Nanobody mutants against an SRPBCC family protein

The target is an SRPBCC family protein from a Gammaproteobacteria bacterium: MQSIRLEQELACPASAVWEIVSDVCRSDWVPMVDAIALDGDVRSFEMAGVGSIQERILEVDHDALRLRYSAISTPANIEHHLATICIVPDGDSCVLQWTTEIAPDQYADTVRGGMQLSIAELRKVLEP

The starting nanobody, numbered sequentially along its chain, is: QVQLAETGGGLVQPGGARTLSCAASESISRFNSMGWYRQAPGKPRELVAEITFDGSTKYGDSLKGRFTISRDNAANTVNLQMNNLAPEDTALYYCNAKLGAYGIVEDYWGQGTQVTVSS

Structure prediction before any mutation:
């Protein structure tokens, strides 16, 4: 098991970032995904080049600005996946902190790459 | 659709140098890695150089020291500097980008650019 941690400083208020992140069906910042469906606490989507993904939303904490989720159905044989996104306010800006636990270790590079891609798309969505 | 475009190929004399450039239709920061592969006629495609999103590099076994891969985020290109070229370096050179998630990797390839080393 590996733990991947990324941080991104964002030149916008934490509330603007959290509005996007907490909307768990919003796909315009999720690479290779056109639409996300939610049934209860499980979101489902097709990811181009990857396949069908289901994720369980474990926590949406609007006070802590924290989202936690886990992949529960994936084309590859993932043994463990737990992701946490926190938005930390810093005046008129903020820091996005994203941690993902992944097993087996050989999948870490694709998970890290996907997280980096999503951060790049999020920055585009946040730009005026 | 990710598109990769190679430039910089052509005829070069033995001992010469050449820089190949790969432009992407999307930001190069979006890929897990980008790299260069080459294929001579009748031979399998082989790795020349690869650079990951964190800047780590990997080279084909006999190519390190002569070839250098670099990323130019401002130009949105991945470049291959080739020095001391020899006839055995004659090949079609392909840009590659790897994109993936959840343990699955998709490869994207350019059309290739020919490098020919001859007197």
């Amino acid at each position: 098991m590996q733990s991947i941690r990324l941080e991104q400083e964002l030149a916008c208020p934490a509330s603007a970032v959290w509005e996007i992140v907490s909307d768990v069906c919003r796909s315009d910042w999720v690479p290779m995904v056109d639409a996300i469906a939610l049934d209860g606490d499980v979101r489902s989507f097709e990811m181009a080049g990857v396949g069908s993904i289901q994720e369980r939303i474990l926590e949406v904490d609007h006070d802590a600005l924290r989202l936690r989720y886990s992949a529960i159905s994936t084309p590859a044989n993932i043994e463990h996946h737990l992701a946490t996104i926190c938005i930390v306010p810093d005046g008129d800006s903020c820091v996005l902190q994203w941690t993902t636990e992944i097993a087996p270790d050989q999948y870490a590079d694709t998970v890290r790459g996907g997280m980096q891609l999503s951060i790049a798309e999020l920055r585009k969505v946040l730009e005026p | 659709q990710v598109q990769l475009a190679e430039t910089g190929g052509g005829l070069v004399q033995p001992g010469g140098a050449r820089t190949l450039s790969c432009a992407a239709s999307e930001s190069i920061s979006r890929f897990n890695s980008m790299g260069w592969y080459r294929q001579a006629p009748g031979k399998p495609r082989e790795l020349v150089a690869e650079i990951t999103f964190d800047g780590s590099t990997k080279y084909g076994d006999s190519l390190k020291g002569r070839f250098t891969i670099s990323r130019d985020n401002a130009a949105n290109t991945v470049n291959l500097q080739m020095n001391n070229l020899a006839p055995e370096d004659t090949a079609l050179y392909y840009c590659n980008a790897k994109l993936g998630a959840y343990g699955i990797v998709e490869d994207y390839w350019g059309q290739g650019t020919q490098v020919t080393v001859s007197s």

All structures and binding effects here are model predictions, and experiments might show something different.

The binder is first altered by R30H+G100R, and its predicted grip on the target tightens. In CDR1, Arg30 packed on the target's Leu117 and formed a salt bridge with Glu121, but also lay near the like charge of Lys124. His30 instead packs on the target's Pro31 and Met32 and hydrogen bonds to the Met32 backbone. Nearby, the binder's Glu26 and Phe31 settle against Met32, and Ser29 picks up a hydrogen bond to Glu121. In CDR3, Gly100 only grazed the target, whereas Arg100 packs on Thr110 and makes a backbone-to-backbone hydrogen bond with Gly114. Relief of charge repulsion may help, but this mutant cannot separate the two changes. Both are carried forward.

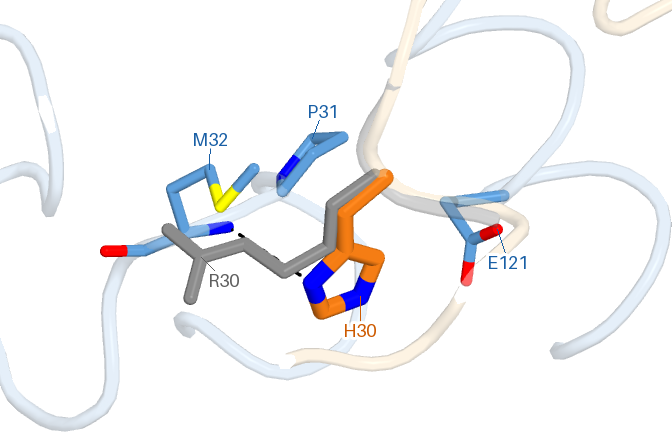
R30H near the target's Pro31, Met32 and Glu121, with the old binder laid onto the new pose, the old side chain gray, the new one orange and target residues blue. In every panel, a dashed line is a polar contact in that particular model; the discussion ignores those that don't recur across predictions.

The E106T mutant is predicted to associate more readily than the running best. Glu106, in CDR3, hardly reached the target's Gly49, while Thr106 hydrogen bonds to that residue's backbone. A short hydroxyl side chain probably suits this exposed stretch of loop better than a long, flexible acid. The binder's Tyr102 also gains packing on Phe45 and Val50, and Asn32 on Gly113, although His30 gives up its hydrogen bond. Thr106 stays.

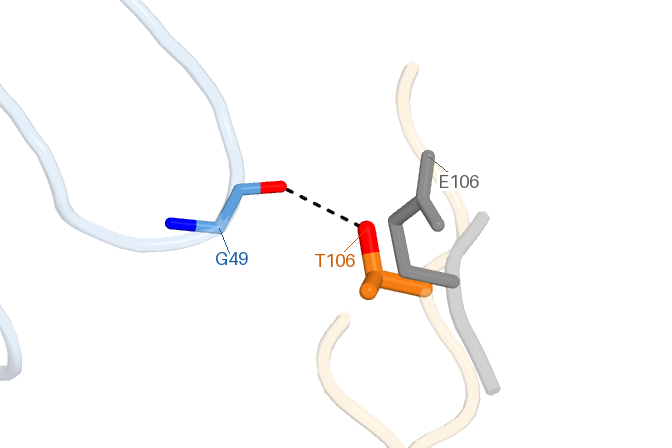
E106T beside the target's Gly49.

Adding F53Y should make binding far weaker. Phe53, in CDR2, lies against Gln116 and Leu117 on a target helix. With tyrosine there, the complex cannot be modelled with confidence, so there are no new contacts to interpret. The added hydroxyl may lack room or a polar partner. We keep phenylalanine.

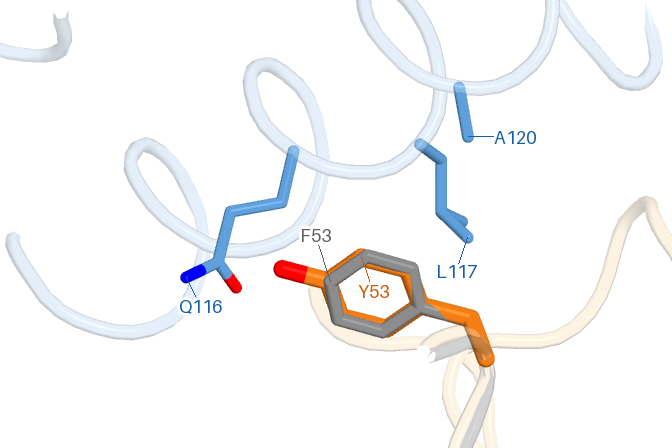
F53Y laid onto the earlier design's pose, with the target's Gln116, Leu117 and Ala120.

If you make R100H, predicted binding stays about where it is. Histidine packs on the target's Thr110 as arginine did, but the backbone hydrogen bond to Gly114 disappears. Apparently neither that bond nor arginine's full positive charge is essential. With nothing gained, Arg100 remains.

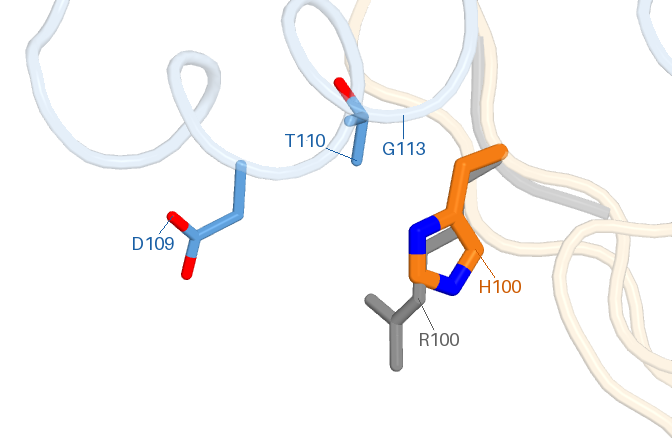
R100H with the target's Asp109, Thr110 and Gly113.

The L99F mutant outperforms the running best in predicted binding. Leu99, in CDR3, touched the target's Met32, Gly49 and Val50. Phe99 keeps Met32 and Val50 and reaches Met47 and Leu117, so the larger ring seems to fill a hydrophobic space between the target's loops and helix more completely. Flexible methionines are good partners for an aromatic face. The binder's framework residue Val2 also comes onto Met32, and Thr106 packs on Gly49. Phe99 joins the running best.

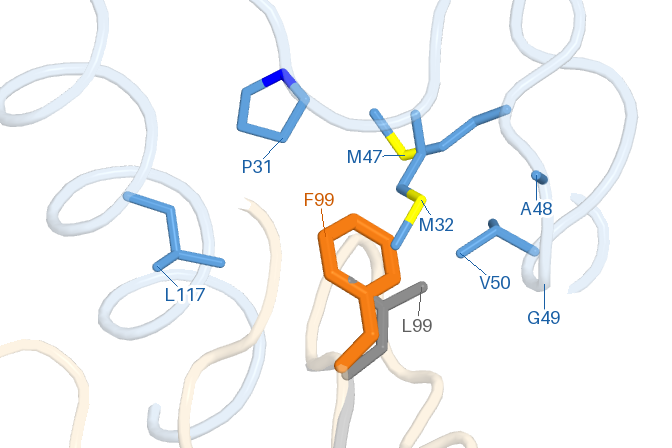
L99F among the target's Pro31, Met32, Met47, Ala48, Gly49, Val50 and Leu117.

The binder bearing D107N is predicted to engage the target far less tightly than the running best does. Neither aspartate nor asparagine makes a lasting target contact from this CDR3 position, so the contacts do not explain the result. The carboxylate might support the loop's own conformation, but that is a guess. Asp107 is retained.

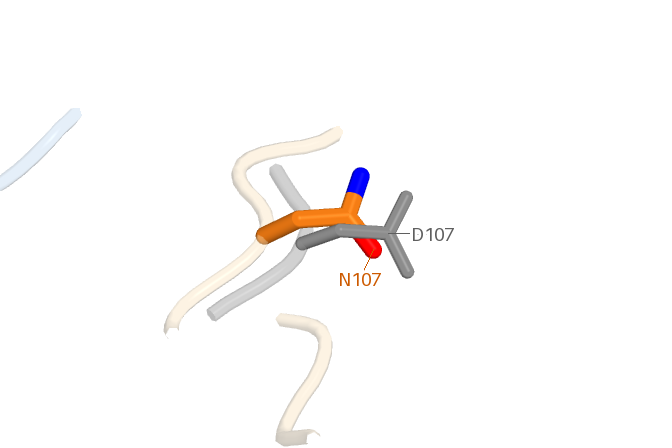
D107N, with no target residue close enough to be drawn.

Next the binder is altered by S29T+F31Y, and its predicted grip loosens greatly. In CDR1, Ser29 hydrogen bonds to the target's Glu121 and Lys124, and Phe31 packs on Met32. The mutant yields no reliable model of the complex. Threonine's extra methyl could disturb the polar contacts, or tyrosine's hydroxyl could sit badly near the methionine, and we cannot tell which matters. Neither change is kept.

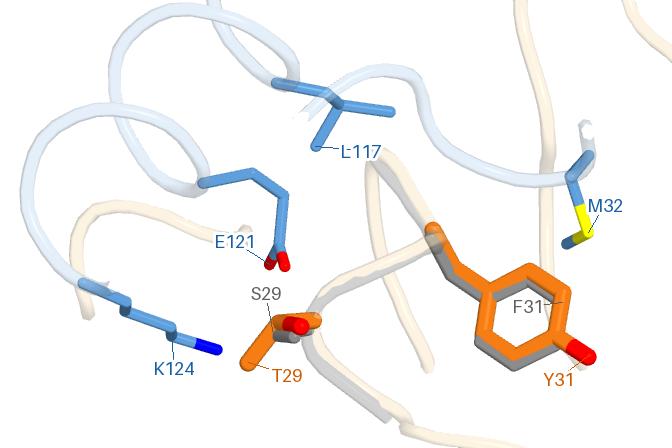
S29T+F31Y laid onto the earlier design's pose, with the target's Met32, Leu117, Glu121 and Lys124.

The I104R mutant is expected to associate far less readily than the running best. Ile104, in CDR3, rests on the target's Val50 and Ala76, and with arginine no convincing binding arrangement emerges. These small nonpolar residues offer nothing to compensate a charge, which is a likely reason. Isoleucine stays.

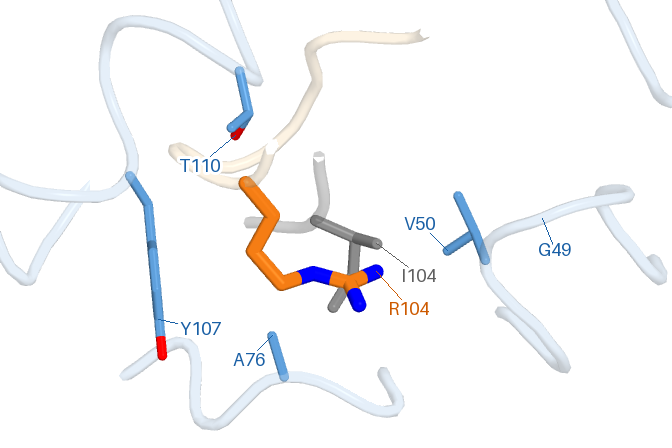
I104R laid onto the earlier design's pose, with the target's Gly49, Val50, Ala76, Tyr107 and Thr110.

Adding A101S should weaken binding a great deal. Ala101, in CDR3, only brushes the target's Met47, Val50 and Thr110. Ser101 hydrogen bonds to the backbone of Ile57, outside the usual site, while the binder's Tyr102 loses packing on Glu55 and Ala71, and Asn32 on Gly113. I read this as a displaced binder, perhaps because a hydroxyl is unwelcome in alanine's largely nonpolar surroundings. The change is dropped.

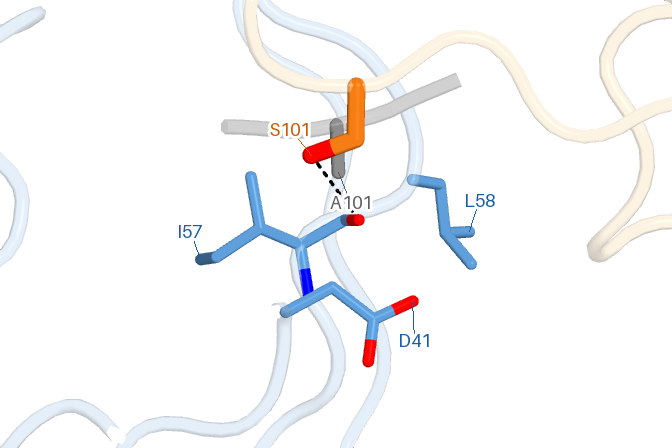
A101S with the old binder laid onto the new pose, near the target's Asp41, Ile57 and Leu58.

If you make S29A, predicted binding goes down. Removing the serine hydroxyl removes the hydrogen bonds to the target's Glu121 and Lys124, leaving alanine in only faint contact with them and Leu117. The binder's Val2 also leaves Met32. A hydroxyl can both donate and accept hydrogen bonds, which probably makes serine a good match for this acid and base. Ser29 is kept.

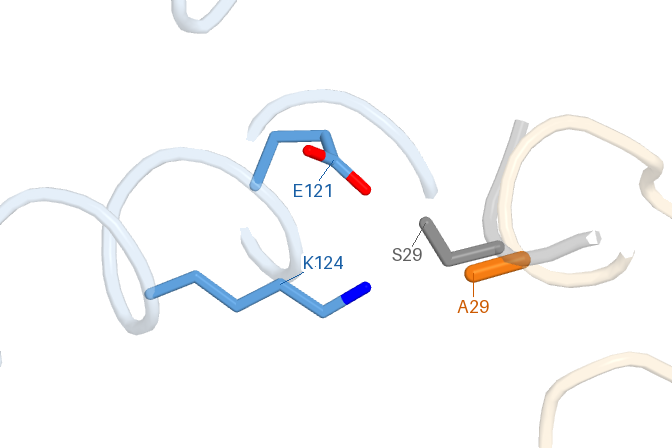
S29A beside the target's Glu121 and Lys124.

The Y102F mutant underperforms the running best in predicted binding. Tyr102, in CDR3, packs among the target's Phe45, Met47, Ile53, Glu55, Ala71 and Ile78, and hydrogen bonds to Glu55. Phenylalanine preserves most of the hydrophobic packing but loses Ala71 and all contact with Glu55. The hydroxyl therefore appears to anchor the ring to the polar residue in this otherwise greasy pocket. We stay with tyrosine.

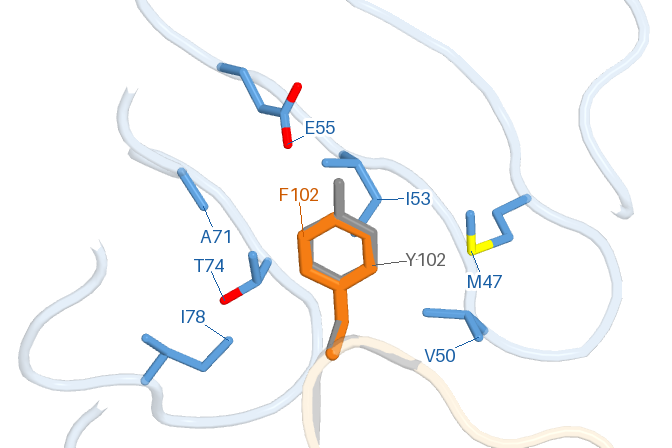
Y102F among the target's Met47, Val50, Ile53, Glu55, Ala71, Thr74 and Ile78.

The binder bearing G103L is predicted to engage the target much less tightly than the running best does. Gly103, in CDR3, hydrogen bonds through its backbone to the target's Thr110. Leucine packs on the target's Ile78, Ile102 and Tyr107, but that bond is lost, along with the binder's Arg100 bond to Gly114 and Asn32 packing on Gly113. The side chain seems to move the loop off the helix, at a cost the new packing cannot repay. Glycine remains.

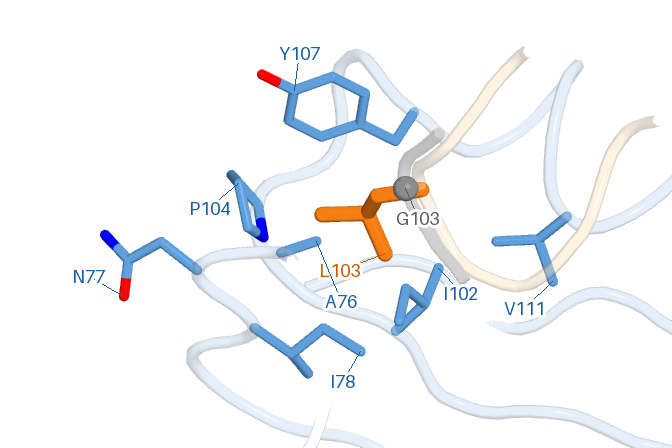
G103L with the target's Ala76, Asn77, Ile78, Ile102, Pro104, Tyr107 and Val111.

The binder is then altered by R100G, and its predicted grip is about as it was. Restoring the original glycine gives up the packing on the target's Thr110 and the backbone bond to Gly114, with some reshuffling around the binder's Tyr102. Since arginine, histidine and glycine all fare similarly, the gain from R30H+G100R probably came mostly from His30, though the background has changed since then. The running best keeps Arg100.

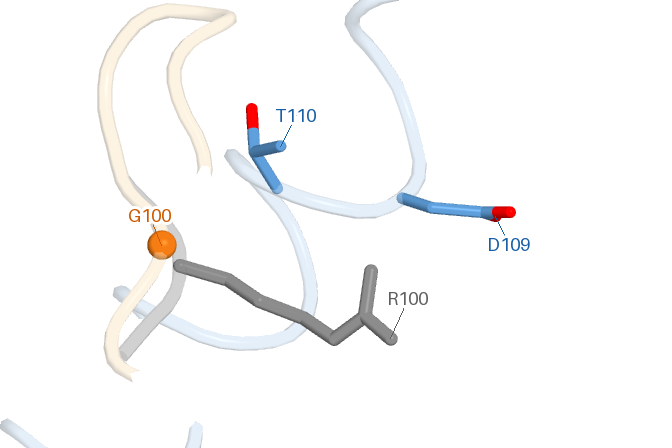
R100G beside the target's Asp109 and Thr110.

The F99N mutant is predicted to associate far less readily than the running best. Of the target residues Phe99 covered, asparagine holds only Met32, abandoning Met47, Val50 and Leu117. The binder's Val2, His30 and Asn32 lose packing too. Taken with leucine, this suggests that the position rewards hydrophobic bulk, which a small amide cannot supply. Phe99 stays.

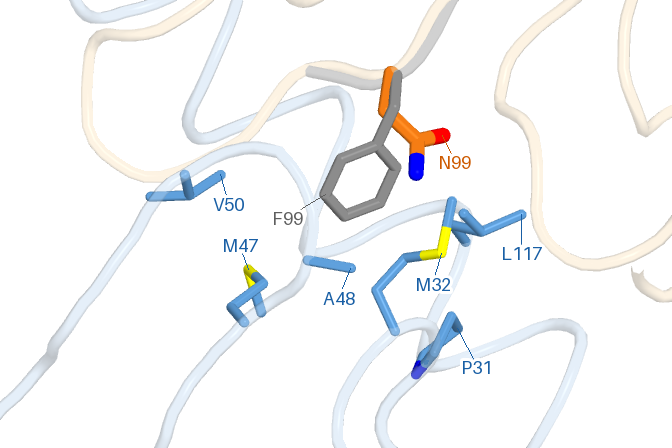
F99N among the target's Pro31, Met32, Met47, Ala48, Val50 and Leu117.

Adding G103S should make binding far weaker. Serine packs on the target's Tyr107 but, like leucine, forfeits the backbone hydrogen bond to Thr110 and the neighbouring bond from Arg100 to Gly114. A small polar side chain and a large nonpolar one thus cause similar trouble, suggesting that the loop needs glycine's compactness or backbone freedom. Gly103 is retained.

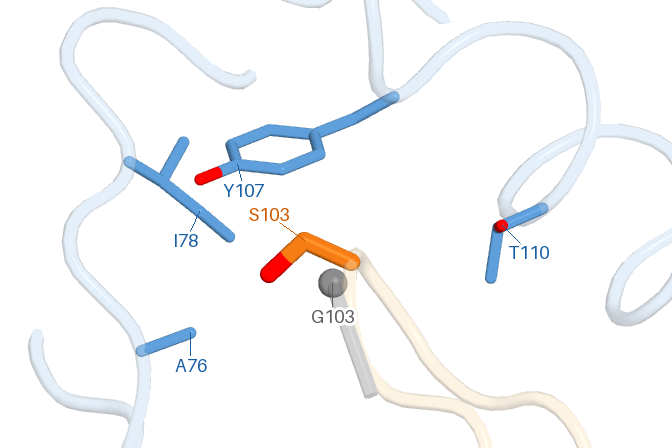
G103S with the target's Ala76, Ile78, Tyr107 and Thr110.

The best design overall carries R30H+L99F+G100R+E106T, and is predicted to bind far better than the starting nanobody, with a confidently modelled interface. Its sequence is: QVQLAETGGGLVQPGGARTLSCAASESISHFNSMGWYRQAPGKPRELVAEITFDGSTKYGDSLKGRFTISRDNAANTVNLQMNNLAPEDTALYYCNAKFRAYGIVTDYWGQGTQVTVSS

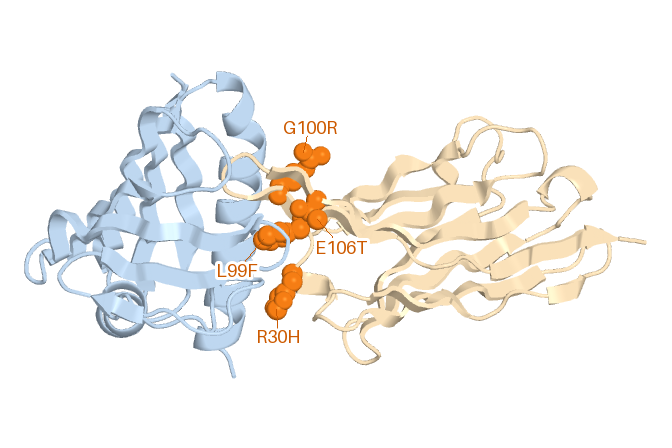
The whole final complex, with the target pale blue, the binder pale orange and the side chains that differ from the start as orange spheres.

For this target, the predictions favor a closely fitted, largely hydrophobic CDR3. The binder needs a large nonpolar side chain at position 99, best phenylalanine among those tried, spanning the target's Met32, Met47, Val50 and Leu117. They favor tyrosine at 102 to fill the pocket and reach Glu55, alanine at 101, glycine at 103 against Thr110, and isoleucine at 104 on Val50 and Ala76. Threonine suits 106, beside the Gly49 backbone, while 100 is tolerant. Outside CDR3, they favor Ser29 against Glu121 and Lys124, probably His30 by the target's Pro31, and Phe53 on Gln116 and Leu117, with the binder's Phe31 resting on Met32.

The predictions argue against a side chain at 103, added polarity or charge at 53, 99, 101 or 104, removal of the hydroxyl at 29 or 102, and S29T+F31Y as a pair. They also favor leaving the binder's Asp107 alone, even though it makes no steady contact with the target.